# Designing a minibinder against a LysR substrate-binding domain

A tryptophan on the target's C-terminal helix is the landmark of this site, with leucines around it and a β-strand nearby. The target is a LysR substrate-binding domain-containing protein from Pseudomonas poae, and the binder has 93 residues.

Target sequence: MLGPEALCLHNLLHYRSTSPDFMVWEEWLQVFGKTIANHVPGTVFDSYPLMLQAAVAGHGIALGWRRTAGKLIEEGALVRPCTEYVPLPHAISVYKENGGDERIEVQVLLAWLQEQLST

Starting binder: GNYEVIPLGSPDNSDAPVEMRYDEDEGMLYIDLALDRSLEELEERVDYLAGALAEFGVEMSSEIVPLADDLYFLTLRDRSGDDSTWENLRLRF

In silico complex, binder last:
């Protein structure tokens, strides 16, 4: 079991998200008062599933979401090297500009997403 | 500006990865989900969405990648033609 400081001695696997709100290693490590560096080195992926599979193959440590990484840990494909985690304070939400045209296709998509992610 | 906030789940469901991104150069909306369902059920739900959107001229395609038993990473792709309303949507945590 590692402390957060020891994680930086390993190859960290990064997911390059286009969303500014997606948690990154720099933010995660800052929560625990680590390193002043603005950049954390590691291997960068444009695919979250490929990043997880690289971790399964032993190529490094991924920053994973509980539902996906947790299932892989439960199945024995991954191990959790430290106990620290960052809870999110709010549900994942879509922000839609008020006063714009209310397109039916937007309503269909959002209702479908809510149904898939409810509970 | 003024935004309507549409929660996709409860705070207790914050462990589900969801990402929405709009590629302005391609005019393409991408949506990534991780869903804990059987493949058959996931395919049925995706086919329903694609059919519903097609009635409004939205061409949606999907890619499904297995992560574990009954756990799939779904990527939805949509090209909305010349005028896209998707670009004003944002995911927030």
């Amino acid at each position: 079991m590692l402390g957060p400081e020891a994680l930086c001695l390993h190859n960290l696997l990064h997911y390059r998200s286009t969303s500014p709100d997606f948690m990154v290693w720099e933010e995660w490590l800052q929560v625990f008062g680590k390193t002043i560096a603005n950049h954390v080195p590691g291997t960068v992926f444009d695919s979250y599933p490929l990043m997880l599979q690289a971790a399964v193959a032993g190529h490094g440590i991924a920053l994973g979401w509980r539902r996906t990484a947790g299932k892989l840990i439960e199945e024995g494909a991954l191990v959790r090297p430290c106990t620290e985690y960052v809870p999110l304070p709010h549900a994942i939400s879509v922000y839609k500009e008020n006063g714009g045209d209310e397109r039916i296709e937007v309503q269909v998509l959002l209702a479908w997403l809510q149904e898939q992610l409810s509970t | 500006g003024n935004y309507e906030v549409i929660p996709l789940g409860s705070p207790d469901n914050s462990d589900a990865p969801v990402e929405m991104r709009y590629d302005e150069d391609e005019g393409m909306l991408y949506i990534d989900l991780a869903l804990d369902r059987s493949l058959e059920e996931l395919e049925e739900r995706v086919d329903y969405l694609a059919g519903a959107l097609a009635e409004f001229g939205v061409e949606m395609s999907s890619e499904i990648v297995p992560l574990a038993d009954d756990l799939y990473f779904l990527t939805l792709r949509d090209r909305s033609g010349d005028d896209s309303t998707w670009e004003n949507l944002r995911l927030r945590f």

All structures here are predictions, and every outcome is computed from them rather than measured. Mutations always refer to the binder, and each trial is built on and compared with the current lead, initially the starting design.

## The Y48/P49 patch and the target's strand

Trial 1, F73R, underperforms severely in silico. Binder F73 rests against target Y48 and P49, whereas the arginine variant cannot be placed on the target with confidence. A charge is probably a poor match for these rings.

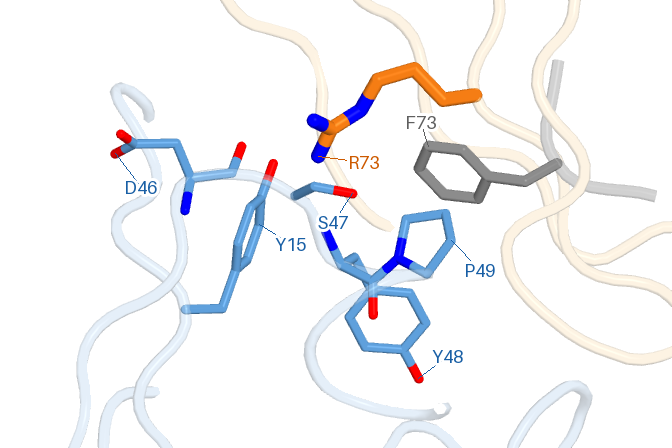
F73R laid onto the earlier pose near target Y48 and P49, with the old side chain gray, the new one orange and target residues blue. Each close-up shows one of several predicted models, with close polar atoms joined by dashes; the discussion ignores those that don't recur across predictions.

Trial 2, Y3W, leaves the modelled interface about the same. Either ring lies against target Y95, K96 and E97, so the larger one finds no new partner.

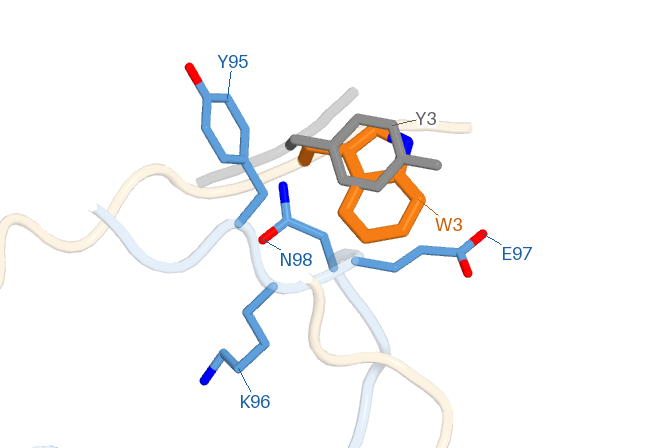
Y3W beside target Y95, K96, E97 and N98.

In trial 3, E87R performs on a par with the current lead in silico. Neither side chain makes lasting contact with the target, which may explain why reversing the charge matters so little.

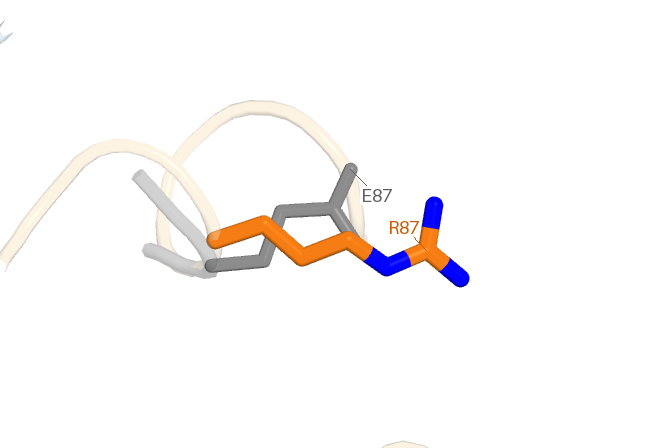
E87R, with no target residue close enough to be drawn.

Trial 4, F73L, is expected to reduce affinity. Leucine still touches target P49 but loses Y48, suggesting that this position needs reach as well as hydrophobicity.

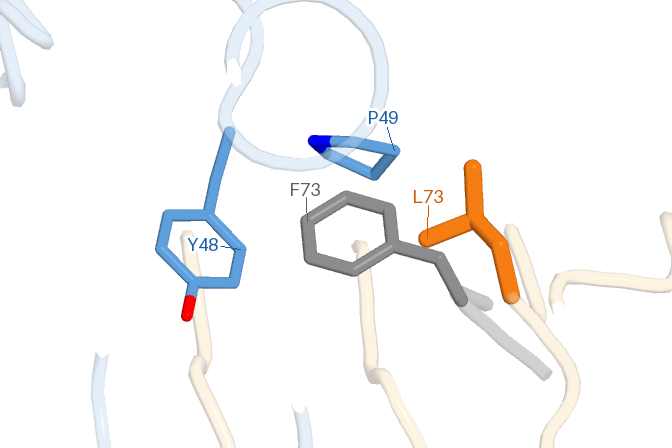
F73L beside target Y48 and P49.

With P7T/F73M/R92Y in trial 5, the modelled interface holds steady. Methionine reaches both target Y48 and P49, consistent with that idea, and threonine keeps the backbone hydrogen bond to target Q114. Tyrosine gives up the salt bridge to target D21 but retains the S93 and Y95 contacts. Individual gains and losses could be cancelling, and the starting design remains the current lead.

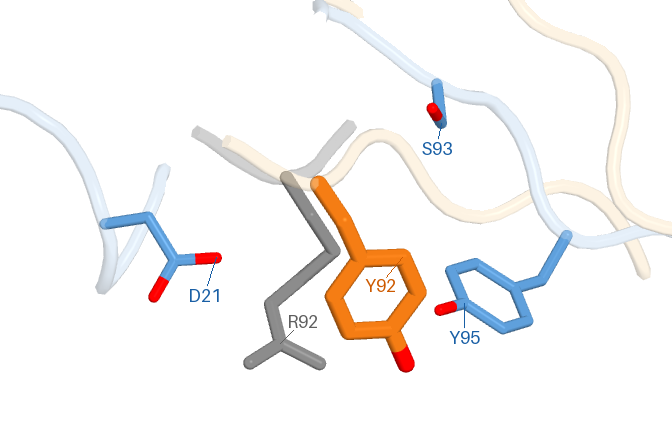
R92Y beside target D21, S93 and Y95.

## Around R67 and W65

Trial 6, A34D, underperforms in silico. Alanine only grazes target R67 and T68; aspartate adds a backbone hydrogen bond to R67 and leans on T68, while binder I31 loses target L113. The cause is unclear, though crowding a carboxylate into the interface without a salt bridge may be costly.

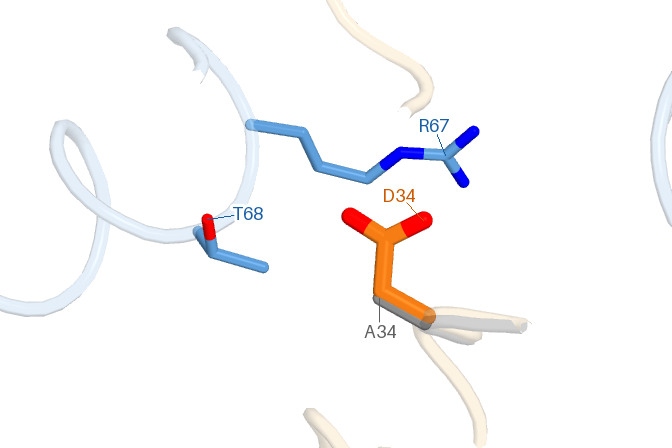
A34D beside target R67 and T68.

In trial 7, F93H, the modelled interface improves. Phenylalanine contacts target D21, F22, W65, L88 and I92. Histidine lets go of F22 and L88 but adds a backbone hydrogen bond to D21, and binder R92 picks up target P20. A smaller, more polar ring may suit this mix of acidic and nonpolar neighbours. This variant becomes the current lead.

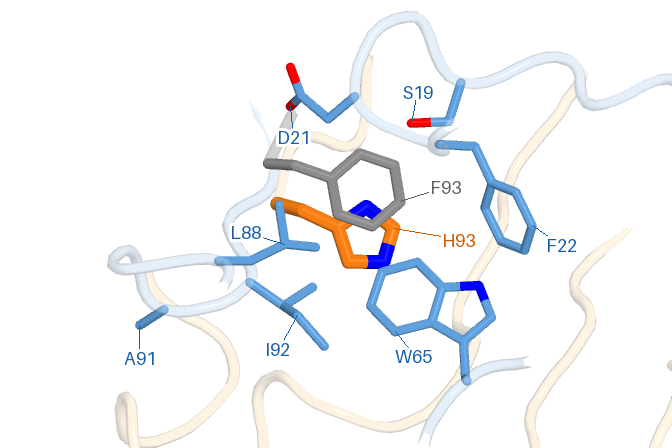
F93H among target D21, F22, W65, L88 and I92.

## The C-terminal helix and the strand pairing

Trial 8, W86F, is expected to reduce affinity. Tryptophan spans target E105, V106 and L109, but phenylalanine reaches only L109. New contacts with target L110 elsewhere do not appear to replace that broad cover of the helix.

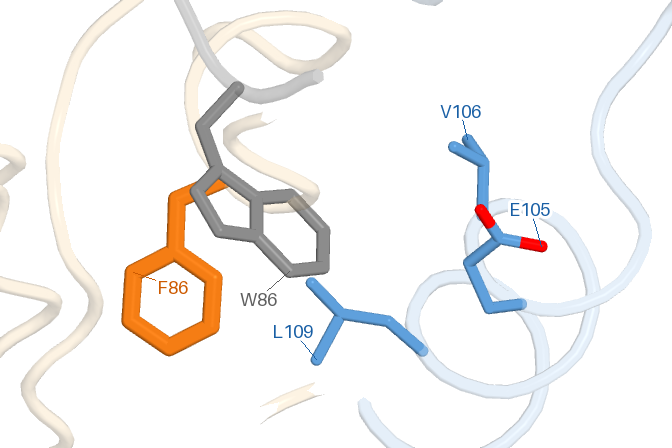
W86F against target E105, V106 and L109.

The modelled interface deteriorates with N2Q/I6E/L53I in trial 9, and the binder shifts position. Binder residue 2 loses its backbone pairing with target N98, residue 6 trades its pairing with V94 for G64, and residue 53 keeps V108 but loses E105. Binder E4 also unpairs from target K96. Replacing a packing isoleucine with a charge could disrupt the strand, but no mutation is tested alone.

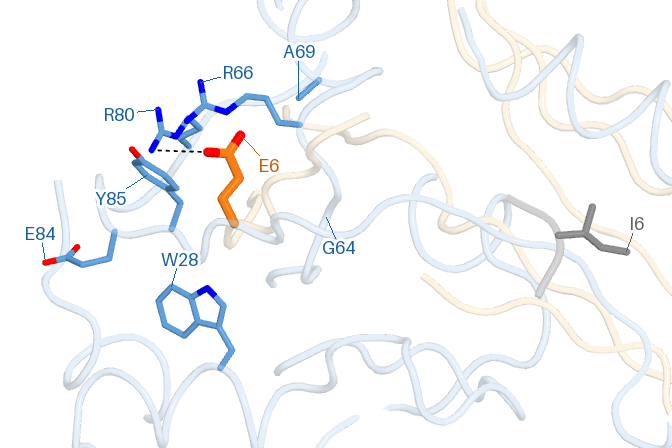
I6E, with the old binder laid onto the new pose, near target W28, G64 and R66.

Trial 10, P7E/L8V/R21W, outperforms the current lead in silico and replaces it. Binder E7 keeps the backbone bond to target Q114 and adds contact with A91. Binder V8 stays on target I92 and V94, exchanging L113 and L117 for S93 and Q114, while binder W21 adds a hydrogen bond to target T18.

Further along, binder G9 and S10 now form backbone bonds with target I92 and L117, respectively. Removing proline and adding a strand-favoring valine may help extend the pairing, although the credit belongs to the whole set.

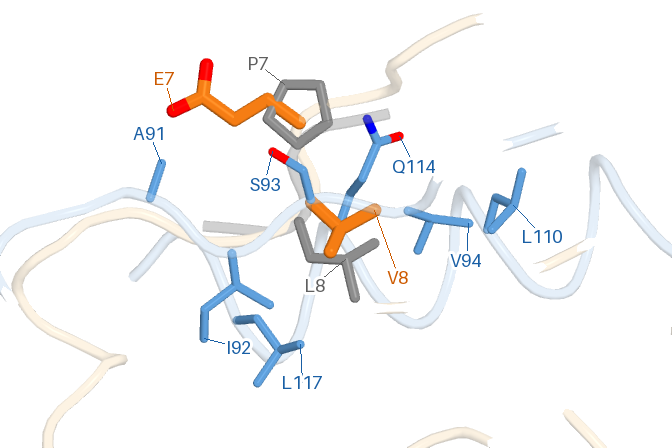
L8V and P7E beside target A91, I92, S93, V94 and Q114.

## The loop between L88 and L117

Trial 11, S10P, underperforms in silico. Serine's backbone bond with target L117 gives way to simple packing, and binder P11 loses target H90 and A91. Proline has no amide hydrogen and restricts the backbone, either of which could unsettle this loop.

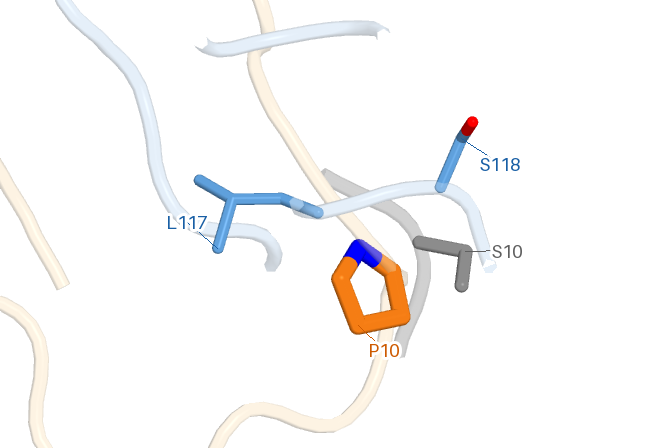
S10P beside target L117 and S118.

For S14V in trial 12, the modelled interface deteriorates. Serine hydrogen-bonds to the backbone of target L88, whereas valine has no hydroxyl and settles against target I92. Binder S10 and D12 also lose their bonds to target L117 and R67, so the small polar residue may help organize the loop.

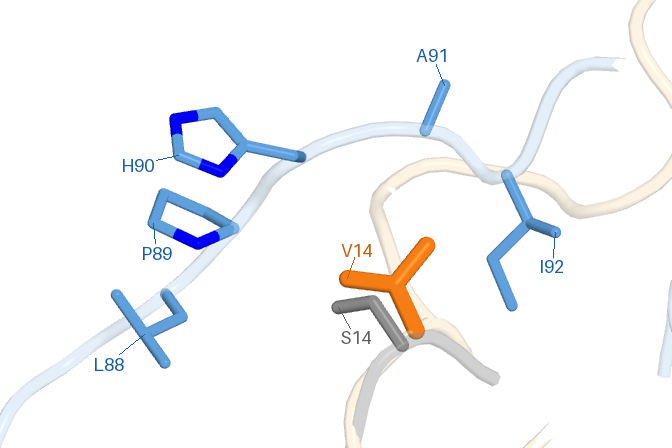
S14V near target L88, H90 and I92.

## Helix contacts and the flanks of the site

Trial 13, T85S, is expected to enhance affinity and is carried forward. Threonine sits against target R103 and E105, while serine forms a hydrogen bond to E105. Dropping the methyl group may let the hydroxyl orient better, although contacts also rearrange around binder V8 and S14.

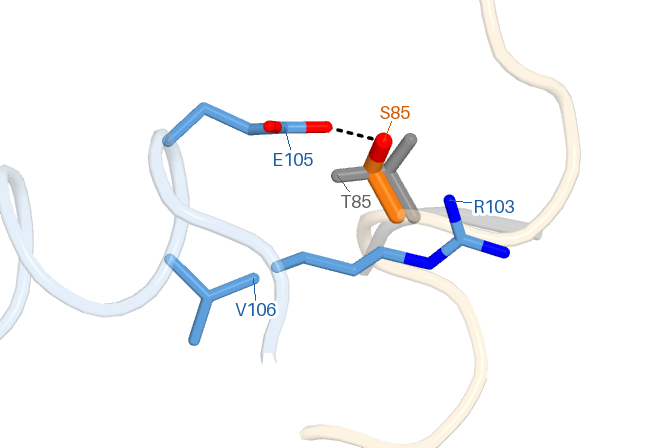
T85S beside target R103, E105 and V106.

The modelled interface improves in trial 14 with A16I/S84D/R90I, which becomes the current lead. Isoleucine at binder position 16 keeps alanine's contact with target R67 and also reaches L117. Binder D84 loses serine's hydrogen bond to target R103, and binder I90 preserves the backbone pairing with target Y95. The added nonpolar contact is a plausible contributor, but the trial does not isolate it.

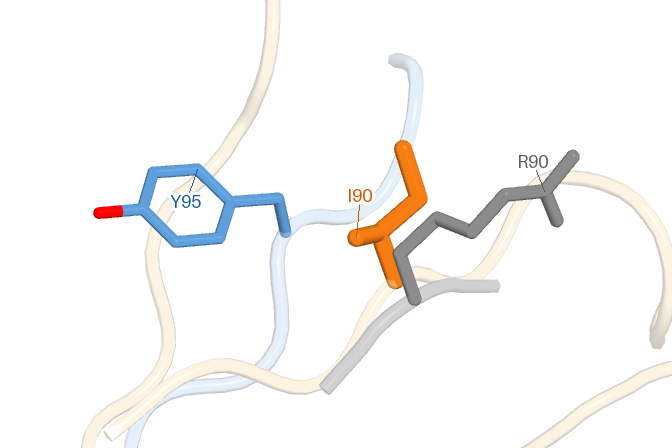
R90I beside target Y95.

Trial 15, R45V, is expected to reduce affinity sharply. The backbone bond with target W112 survives, but arginine's hydrogen bond to target Q116 becomes a packing contact. Binder V8 and S10 also lose their hold on target L117 and S118. The long polar side chain probably helps secure the end of the helix.

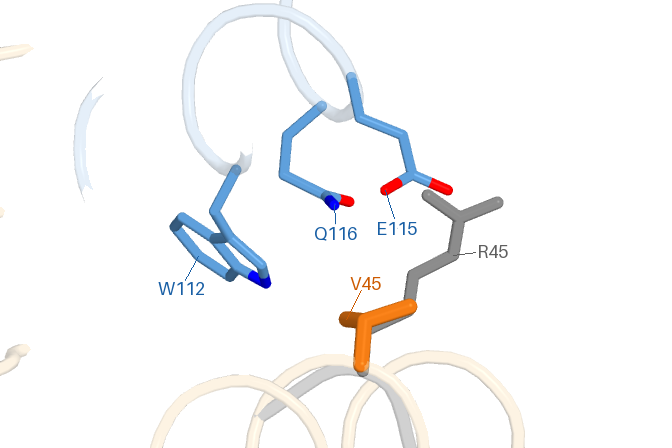
R45V beside target W112, E115 and Q116.

In trial 16, D36E/L49Y/A68L underperforms by a wide margin in silico, with no reliable bound arrangement. In the current lead, binder D36 forms a salt bridge with target R67, binder L49 nestles against target L109 and W112, and binder A68 skims target K71, L72 and E75. Every replacement is larger, so crowding is plausible, but the culprit cannot be identified.

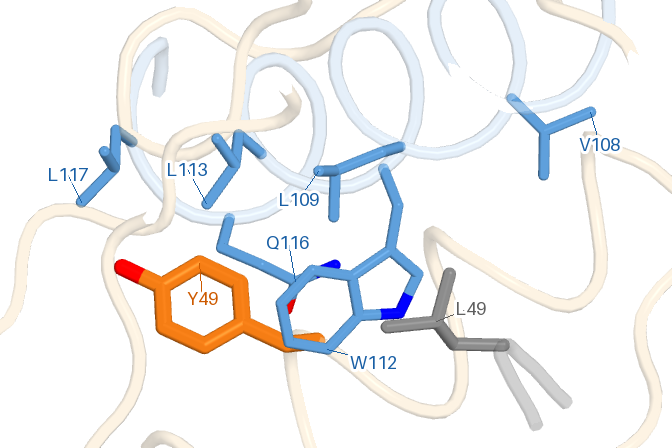
L49Y laid onto the earlier pose, near target L109, W112 and L113.

Trial 17 brings Y3W to the current lead, and expected affinity is essentially unchanged. Tryptophan again matches tyrosine's contacts with target Y95, K96 and E97, and the mutation is not kept.

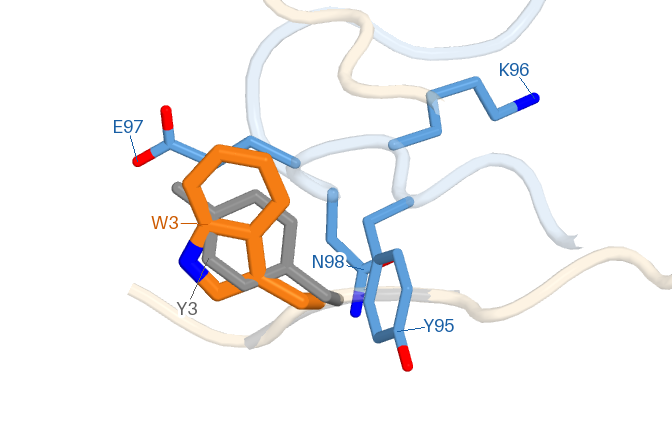
Y3W next to target Y95, K96, E97 and N98.

## What this target wants from a binder

The best design comes from trial 14 and carries P7E/L8V/A16I/R21W/S84D/T85S/R90I/F93H. It far outperforms the starting design in silico, with a confidently predicted interface.

Final binder: GNYEVIEVGSPDNSDIPVEMWYDEDEGMLYIDLALDRSLEELEERVDYLAGALAEFGVEMSSEIVPLADDLYFLTLRDRSGDDDSWENLILRH

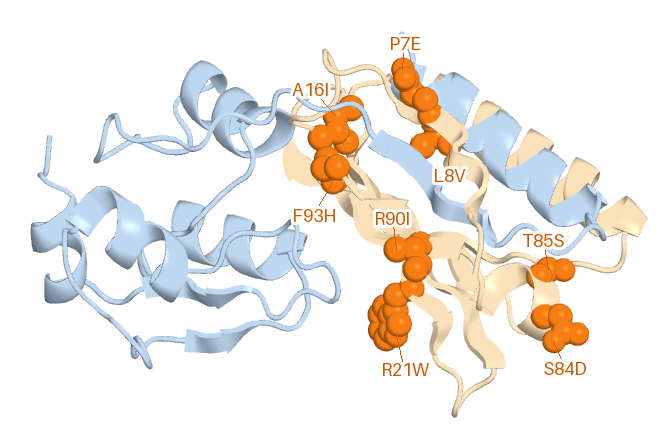
The final complex, with the target pale blue, the binder pale orange and side chains that differ from the start shown as orange spheres.

The predictions favor a binder that pairs its backbone with the target's I92–N98 stretch and covers the neighbouring helix. On that helix, they favor tryptophan at binder position 86 across target E105, V106 and L109, serine at 85 beside E105, and arginine at 45 for Q116. Leucine at binder 49 covers target W112, though it is never varied alone.

Elsewhere, the models prefer a nonpolar side chain at binder 73 that reaches both target Y48 and P49, histidine at 93 near target D21, and serines at loop positions 10 and 14. Binder positions 3 and 87 tolerate the changes tried.

The predictions argue against arginine or leucine at binder 73, aspartate at 34, proline at 10, valine at 14 or 45, and a smaller ring at 86. They also discourage combinations that disturb the strand pairing or enlarge positions 36, 49 and 68 together.